User: What is the target?

Model: It is an (S)-ureidoglycine aminohydrolase cupin domain-containing protein from Elstera, possibly just one domain of it.

User: Here is its sequence: MSLPFLLDYRARGEESAPANPLRGSPITRVANQYVGANGHFFCGIWESTPGAWEVNYTEEEMCVLLAGKVRLIHRNGETREFKAGDAFIIPAGFVGVWETVETVRKLYAVAEA

And the starting nanobody, numbered sequentially along its chain: QVQLVESGGGSVQAGGSLRLSCAASGSIDSTYLVGWFRQAPGKEREGVAALRVEYRVRYYADSVKGRFTVSLDNAKNTVYLQMNSLKPEDTALYYCAATLKKGPINLGPDVYDYWGQGTQVTVSA

Co-folded model of the target and the binder:
Amino acid sequence: MSLPFLLDYRARGEESAPANPLRGSPITRVANQYVGANGHFFCGIWESTPGAWEVNYTEEEMCVLLAGKVRLIHRNGETREFKAGDAFIIPAGFVGVWETVETVRKLYAVAEA
Amino acid sequence: QVQLVESGGGSVQAGGSLRLSCAASGSIDSTYLVGWFRQAPGKEREGVAALRVEYRVRYYADSVKGRFTVSLDNAKNTVYLQMNSLKPEDTALYYCAATLKKGPINLGPDVYDYWGQGTQVTVSA
């Protein structure tokens, strides 16, 4: 039996870094807090200090920025910027660059096919 | 090319604990999925735990949920399997596996490209 529960926006995350950053020396942290029954839906809190790296999304991701500023640069050159308070989608098939412009804290939910 | 080396196997009485280690030759943060598998004599290899590396998503077989925990120490480039409340049924050769290919989290062995040689875990009654 599964009951609804509260996510912890203050959770400490596990530290990492992108292997080949294009700019800066970003440090990320992730605290995943839920995994669905088949493992294809998960959500949690993610953080990043300034920097940029390549991303290739095969999954759908909903993002709510709790703090900071991000720039997403599509492979075709089109750019989108988002800041604290924004909610946005990174759709499956997006290939480009994630840039943390100001230290980001984000709530994410990911669905895989 | 990723090389994986398991260690930490051994013998333990039921109810005990062991921690397996899987040391990687390349950056473990570059892998997409890491998995732990086991094979008991006369049985097929089965997935025990998987880690979706980017989000640290952990997924477990029902038979070990609540008893086993997979984790990653990025500084040591090592994935761990903490096994608590061990049972004789957990006796098996345990393998670490990885893939760089994107895809959903998966306990099936066919999606994993790189395999360690295995470490034996024996749990006595």

Where is the site?

Model: It spans target strands bearing V30, F42, W46 and Y108, and loops including A37 to H40. Acidic E14, E59, E61 and E112 also line it. All structures and binding effects here are computed, not measured.

User: What does the first trial, R52Q in CDR2, do?

Model: It is predicted to be tolerated. Arginine forms salt bridges with target E59 and E112, whereas glutamine only grazes target F42. Binder K102 picks up E59, perhaps compensating. The starting design remains the running best.

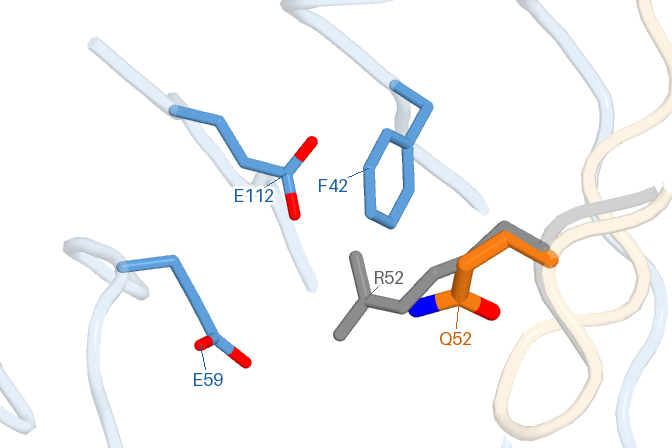
R52Q near target F42, E59 and E112, with the old side chain gray, the new one orange and target residues blue. Each close-up shows one of several predicted models, with close polar atoms joined by dashes; the description keeps to bonds found in a majority of the models.

User: And R56L, also in CDR2?

Model: This mutation is expected to enhance affinity and becomes the running best. Leucine gives up the salt bridge to target E14 but still rests against E14 and V30, and its backbone gains a hydrogen bond to target N32. A compact hydrophobic side chain may seat the loop better.

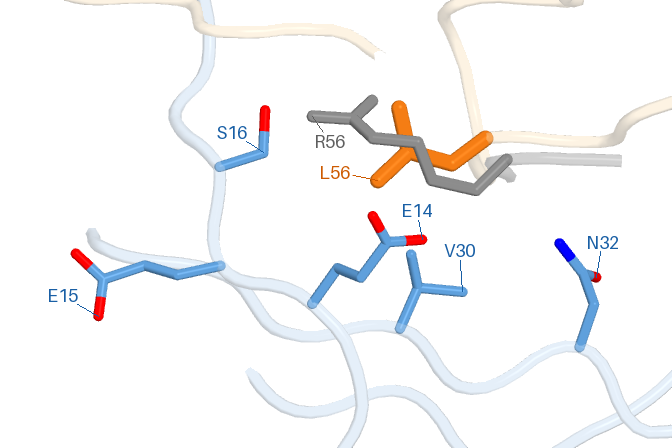
R56L beside target E14, V30 and N32.

User: What about L56H?

Model: It is predicted to impair binding, so leucine stays. Histidine still touches target E14 and V30 and hydrogen-bonds to E14, but the backbone bond to target N32 disappears. That bond may matter more than a polar link to E14.

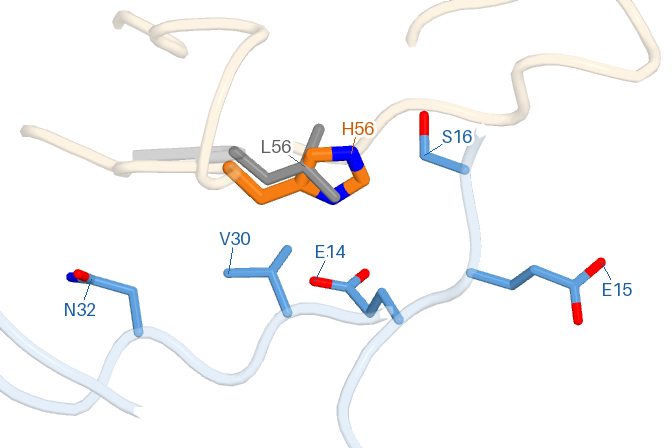
L56H beside target E14, V30 and N32.

User: Suppose Y55H and R58Y in CDR2 join G103Y and P104L in CDR3?

Model: Together they are predicted to be severely damaging and are dropped. In the running best, binder Y55 nestles among target F42, W46 and Y108, binder R58 pairs with target E14, and binder P104 meets target H40 and E112. The variant cannot be placed reliably, so its contacts cannot explain the loss.

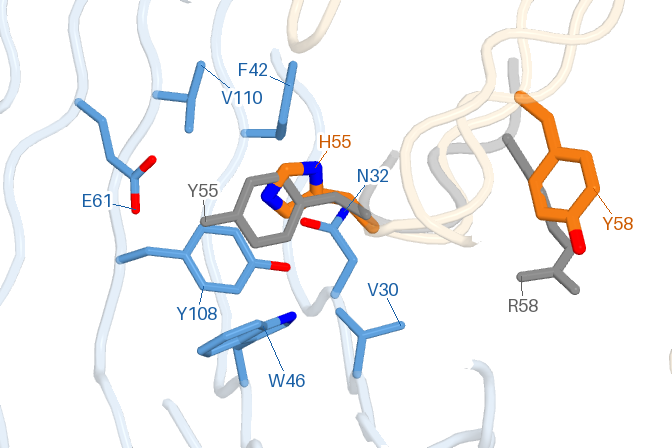
Y55H and R58Y, with target F42, W46 and Y108.

User: How does Y55R fare alone?

Model: It is expected to reduce affinity and is set aside. Tyrosine fills a largely hydrophobic pocket and hydrogen-bonds to target E61 and K106. Arginine forms a salt bridge with E61, but keeps only target F42 as a packing partner and approaches the positive K106.

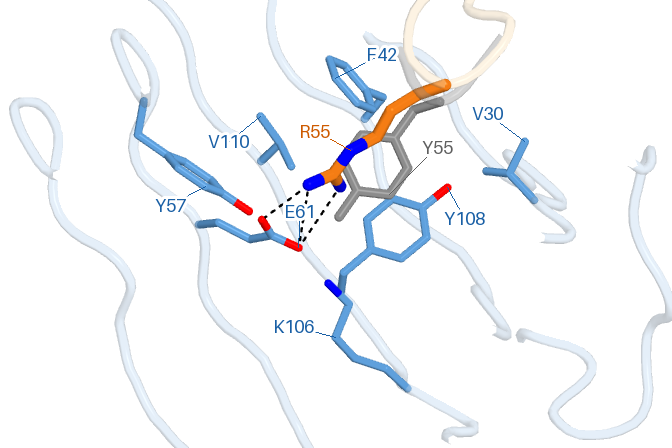
Y55R among target F42, E61, K106 and Y108.

User: What happens with Y59I in CDR2?

Model: It is predicted to be advantageous, giving a new running best. Tyrosine lies along target A37, N38 and G39 and hydrogen-bonds to the A37 backbone, while isoleucine merely brushes that loop. These contacts do not explain the gain.

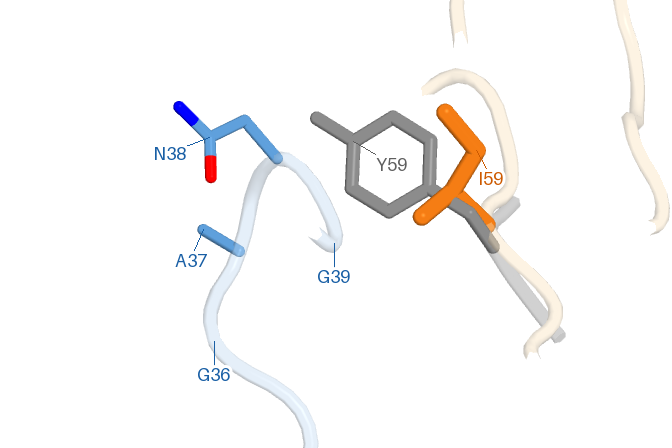
Y59I beside target A37, N38 and G39.

User: And I105T in CDR3?

Model: It is predicted to impair binding greatly and is rejected. Isoleucine rests on target G39, its backbone bonded to target H40. Threonine bonds to target E112 instead, and binder residues 55 and 56 lose their backbone bonds to target N32. The polar side chain may shift the whole interface.

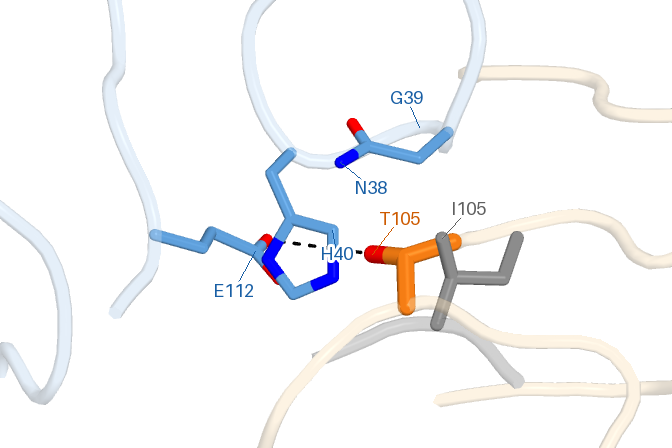
I105T near target G39, H40 and E112.

User: Does D110E in CDR3 matter?

Model: It is predicted to be tolerated, leaving the running best unchanged. Neither acidic side chain makes lasting contact with the target.

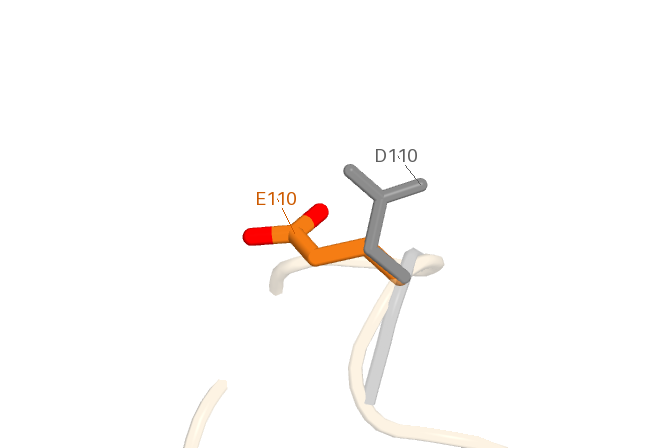
D110E, with no target residue close enough to draw.

User: What about P104L by itself?

Model: A large drop in affinity is expected, so proline stays. Both residues lie against target H40 and E112, so the contacts leave this unexplained. Proline's rigid ring may hold CDR3 in shape.

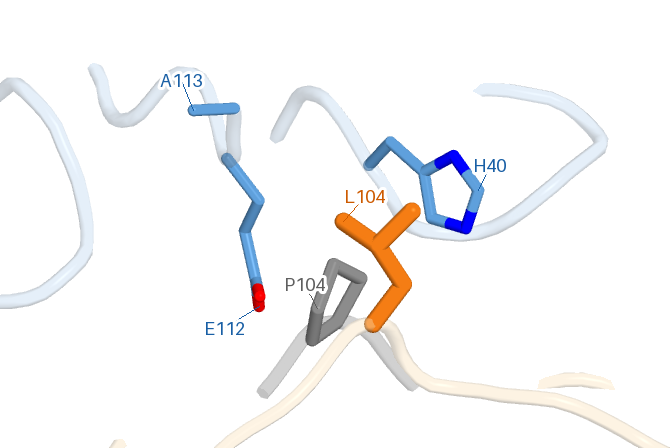
P104L against target H40 and E112.

User: How about D29Y in CDR1, with R52Y, E54I and G103Y?

Model: The set is predicted to be very damaging and is discarded. Binder Y29 reaches target P18 as well as A19, and I54 removes a negative charge near target E59. However, binder Y52 trades the salt bridges for a hydrogen bond to target E112, which binder Y103 only skims, and the backbone bonds to target N32 vanish. No single mutation can be blamed.

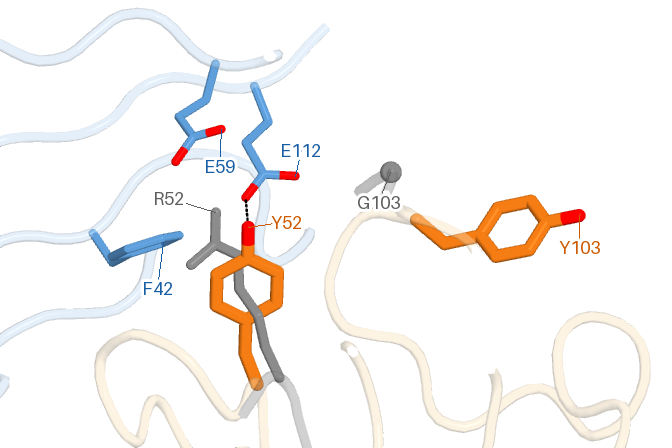
R52Y and G103Y near target F42, E59 and E112.

User: And I105L?

Model: It is predicted to impair binding, though less than threonine, and is not kept. Leucine retains the contact with target G39 but loses the backbone bond to target H40. Isoleucine's shape, as well as its hydrophobicity, seems to matter.

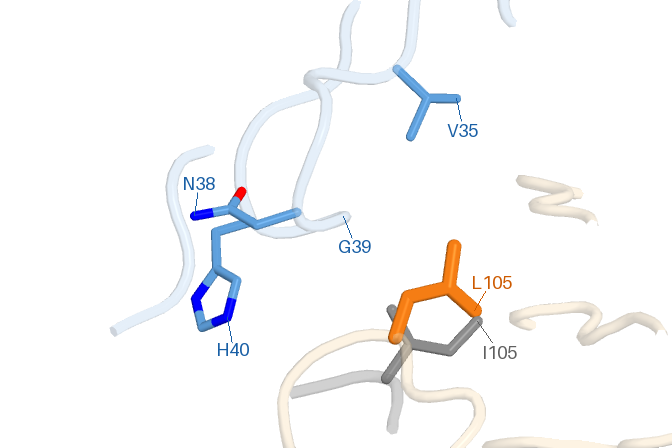
I105L near target G39 and H40.

User: What if L56R restores the original residue?

Model: That is expected to reduce affinity sharply, so leucine remains. Arginine regains the salt bridge to target E14 and bonds to the target E15 backbone, but binder residues 55 and 56 both let go of target N32. As with histidine, polar contacts may draw the loop out of position.

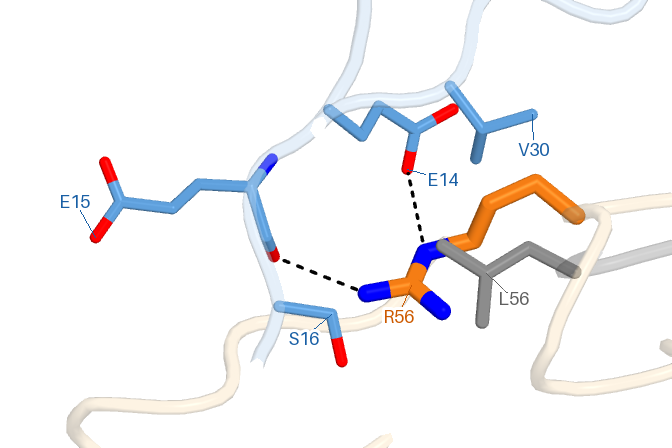
L56R beside target E14, E15 and V30.

User: What of D29A and Y32R in CDR1, plus V57Q in CDR2 and I105F?

Model: This combination is predicted to be highly damaging and is dropped. Binder R32 gains a salt bridge with target E112, but binder A29 and F105 scarcely reach the target, and binder Q57 exchanges target V35 for N32. Backbone bonds to target N32 and H40 are lost, though the mutations' separate effects are unknown.

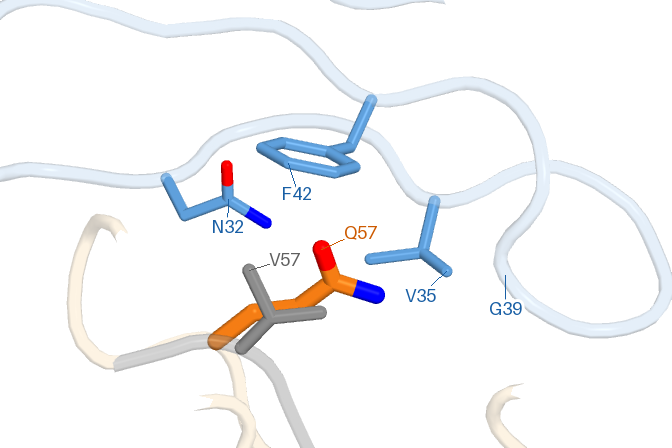
V57Q among target N32, V35 and F42.

User: How does Y55R fare now that the binder carries I59?

Model: Again it is predicted to impair binding and is not kept. Its salt bridge to target E61 apparently cannot repay the lost packing against target V30, W46 and Y108.

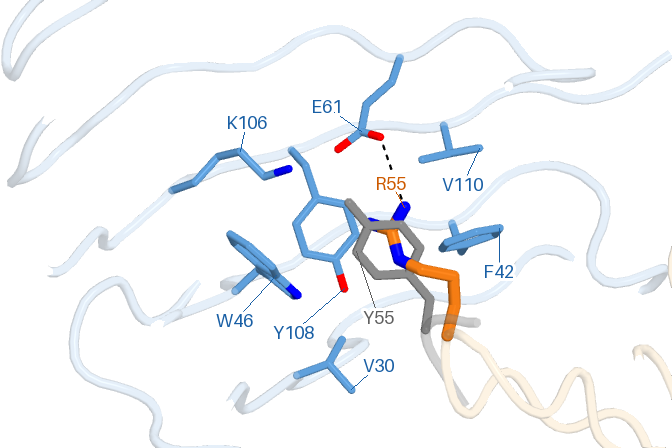
Y55R among target V30, W46, E61 and Y108.

User: And D29L, T31L and Y32E in CDR1, together with Y55K?

Model: They are predicted to improve binding and all enter the running best. Like arginine, binder K55 pairs with target E61 and sits near target K106, yet it preserves tyrosine's packing against target V30, F42, W46 and Y108. Its slimmer chain may fit better. Binder L29 touches target A17 as well as A19, while binder L31 and E32 make no persistent contact. No mutation can take sole credit.

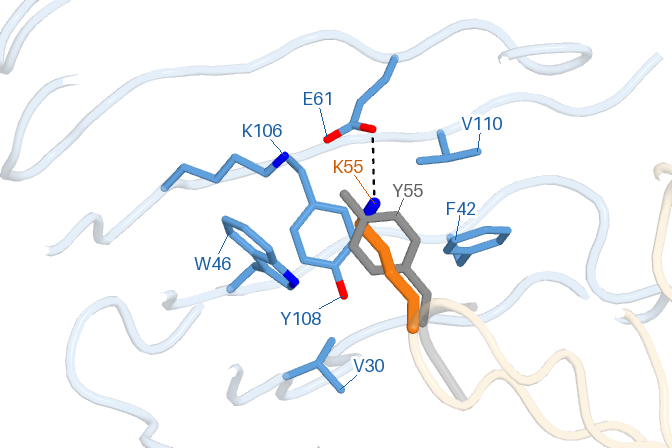
Y55K among target F42, W46, E61 and Y108.

User: What about L29F, R58K, G103L and P104E?

Model: They are expected to reduce affinity substantially and are rejected. Binder F29 leaves target A17 and A19, binder L103 finds no stable partner, and binder K58 keeps the salt bridge to target E14. Binder E104 still meets target H40 and E112, but replaces proline with an acid beside an acid. That may contribute, though it is not isolated.

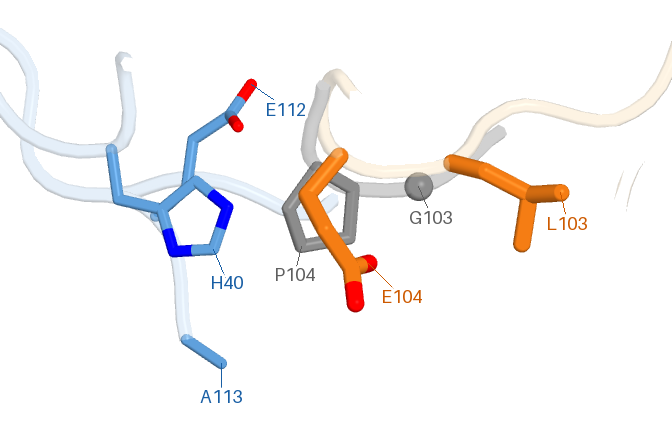
P104E and G103L near target H40 and E112.

User: Which design is best overall?

Model: The one carrying D29L, T31L, Y32E, Y55K, R56L and Y59I. It is predicted to bind far better than the start, with a confidently modelled interface.

Its sequence is: QVQLVESGGGSVQAGGSLRLSCAASGSILSLELVGWFRQAPGKEREGVAALRVEKLVRIYADSVKGRFTVSLDNAKNTVYLQMNSLKPEDTALYYCAATLKKGPINLGPDVYDYWGQGTQVTVSA

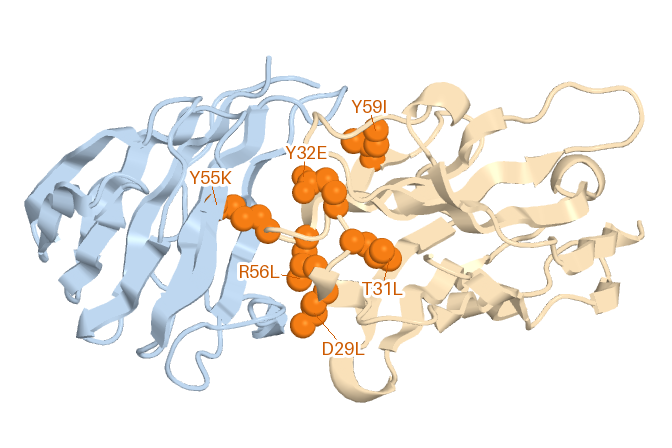
The final complex, with the target pale blue, the binder pale orange and changed side chains as orange spheres.

User: What does this target want from a binder?

Model: The predictions favor a CDR2 whose backbone at 55 and 56 bonds to target N32. Binder position 55 suits a side chain that both fills the target's aromatic pocket and reaches target E61: tyrosine, or lysine in the combination tried. Leucine is favored at binder 56, and isoleucine over tyrosine at 59. In CDR3, proline at 104 and isoleucine at 105 are favored against target G39, H40 and E112.

The best design also sets binder V57 against target V35 and F42, and binder L29 against target A17 and A19. Binder R52, R58 and K102 meet the target's glutamates, although glutamine is tolerated at 52.

The predictions argue against arginine at binder 55, arginine or histidine at 56, leucine at 104, and threonine or leucine at 105. Above all, they caution against gaining a polar contact at the expense of packing or the backbone bonds to target N32 and H40.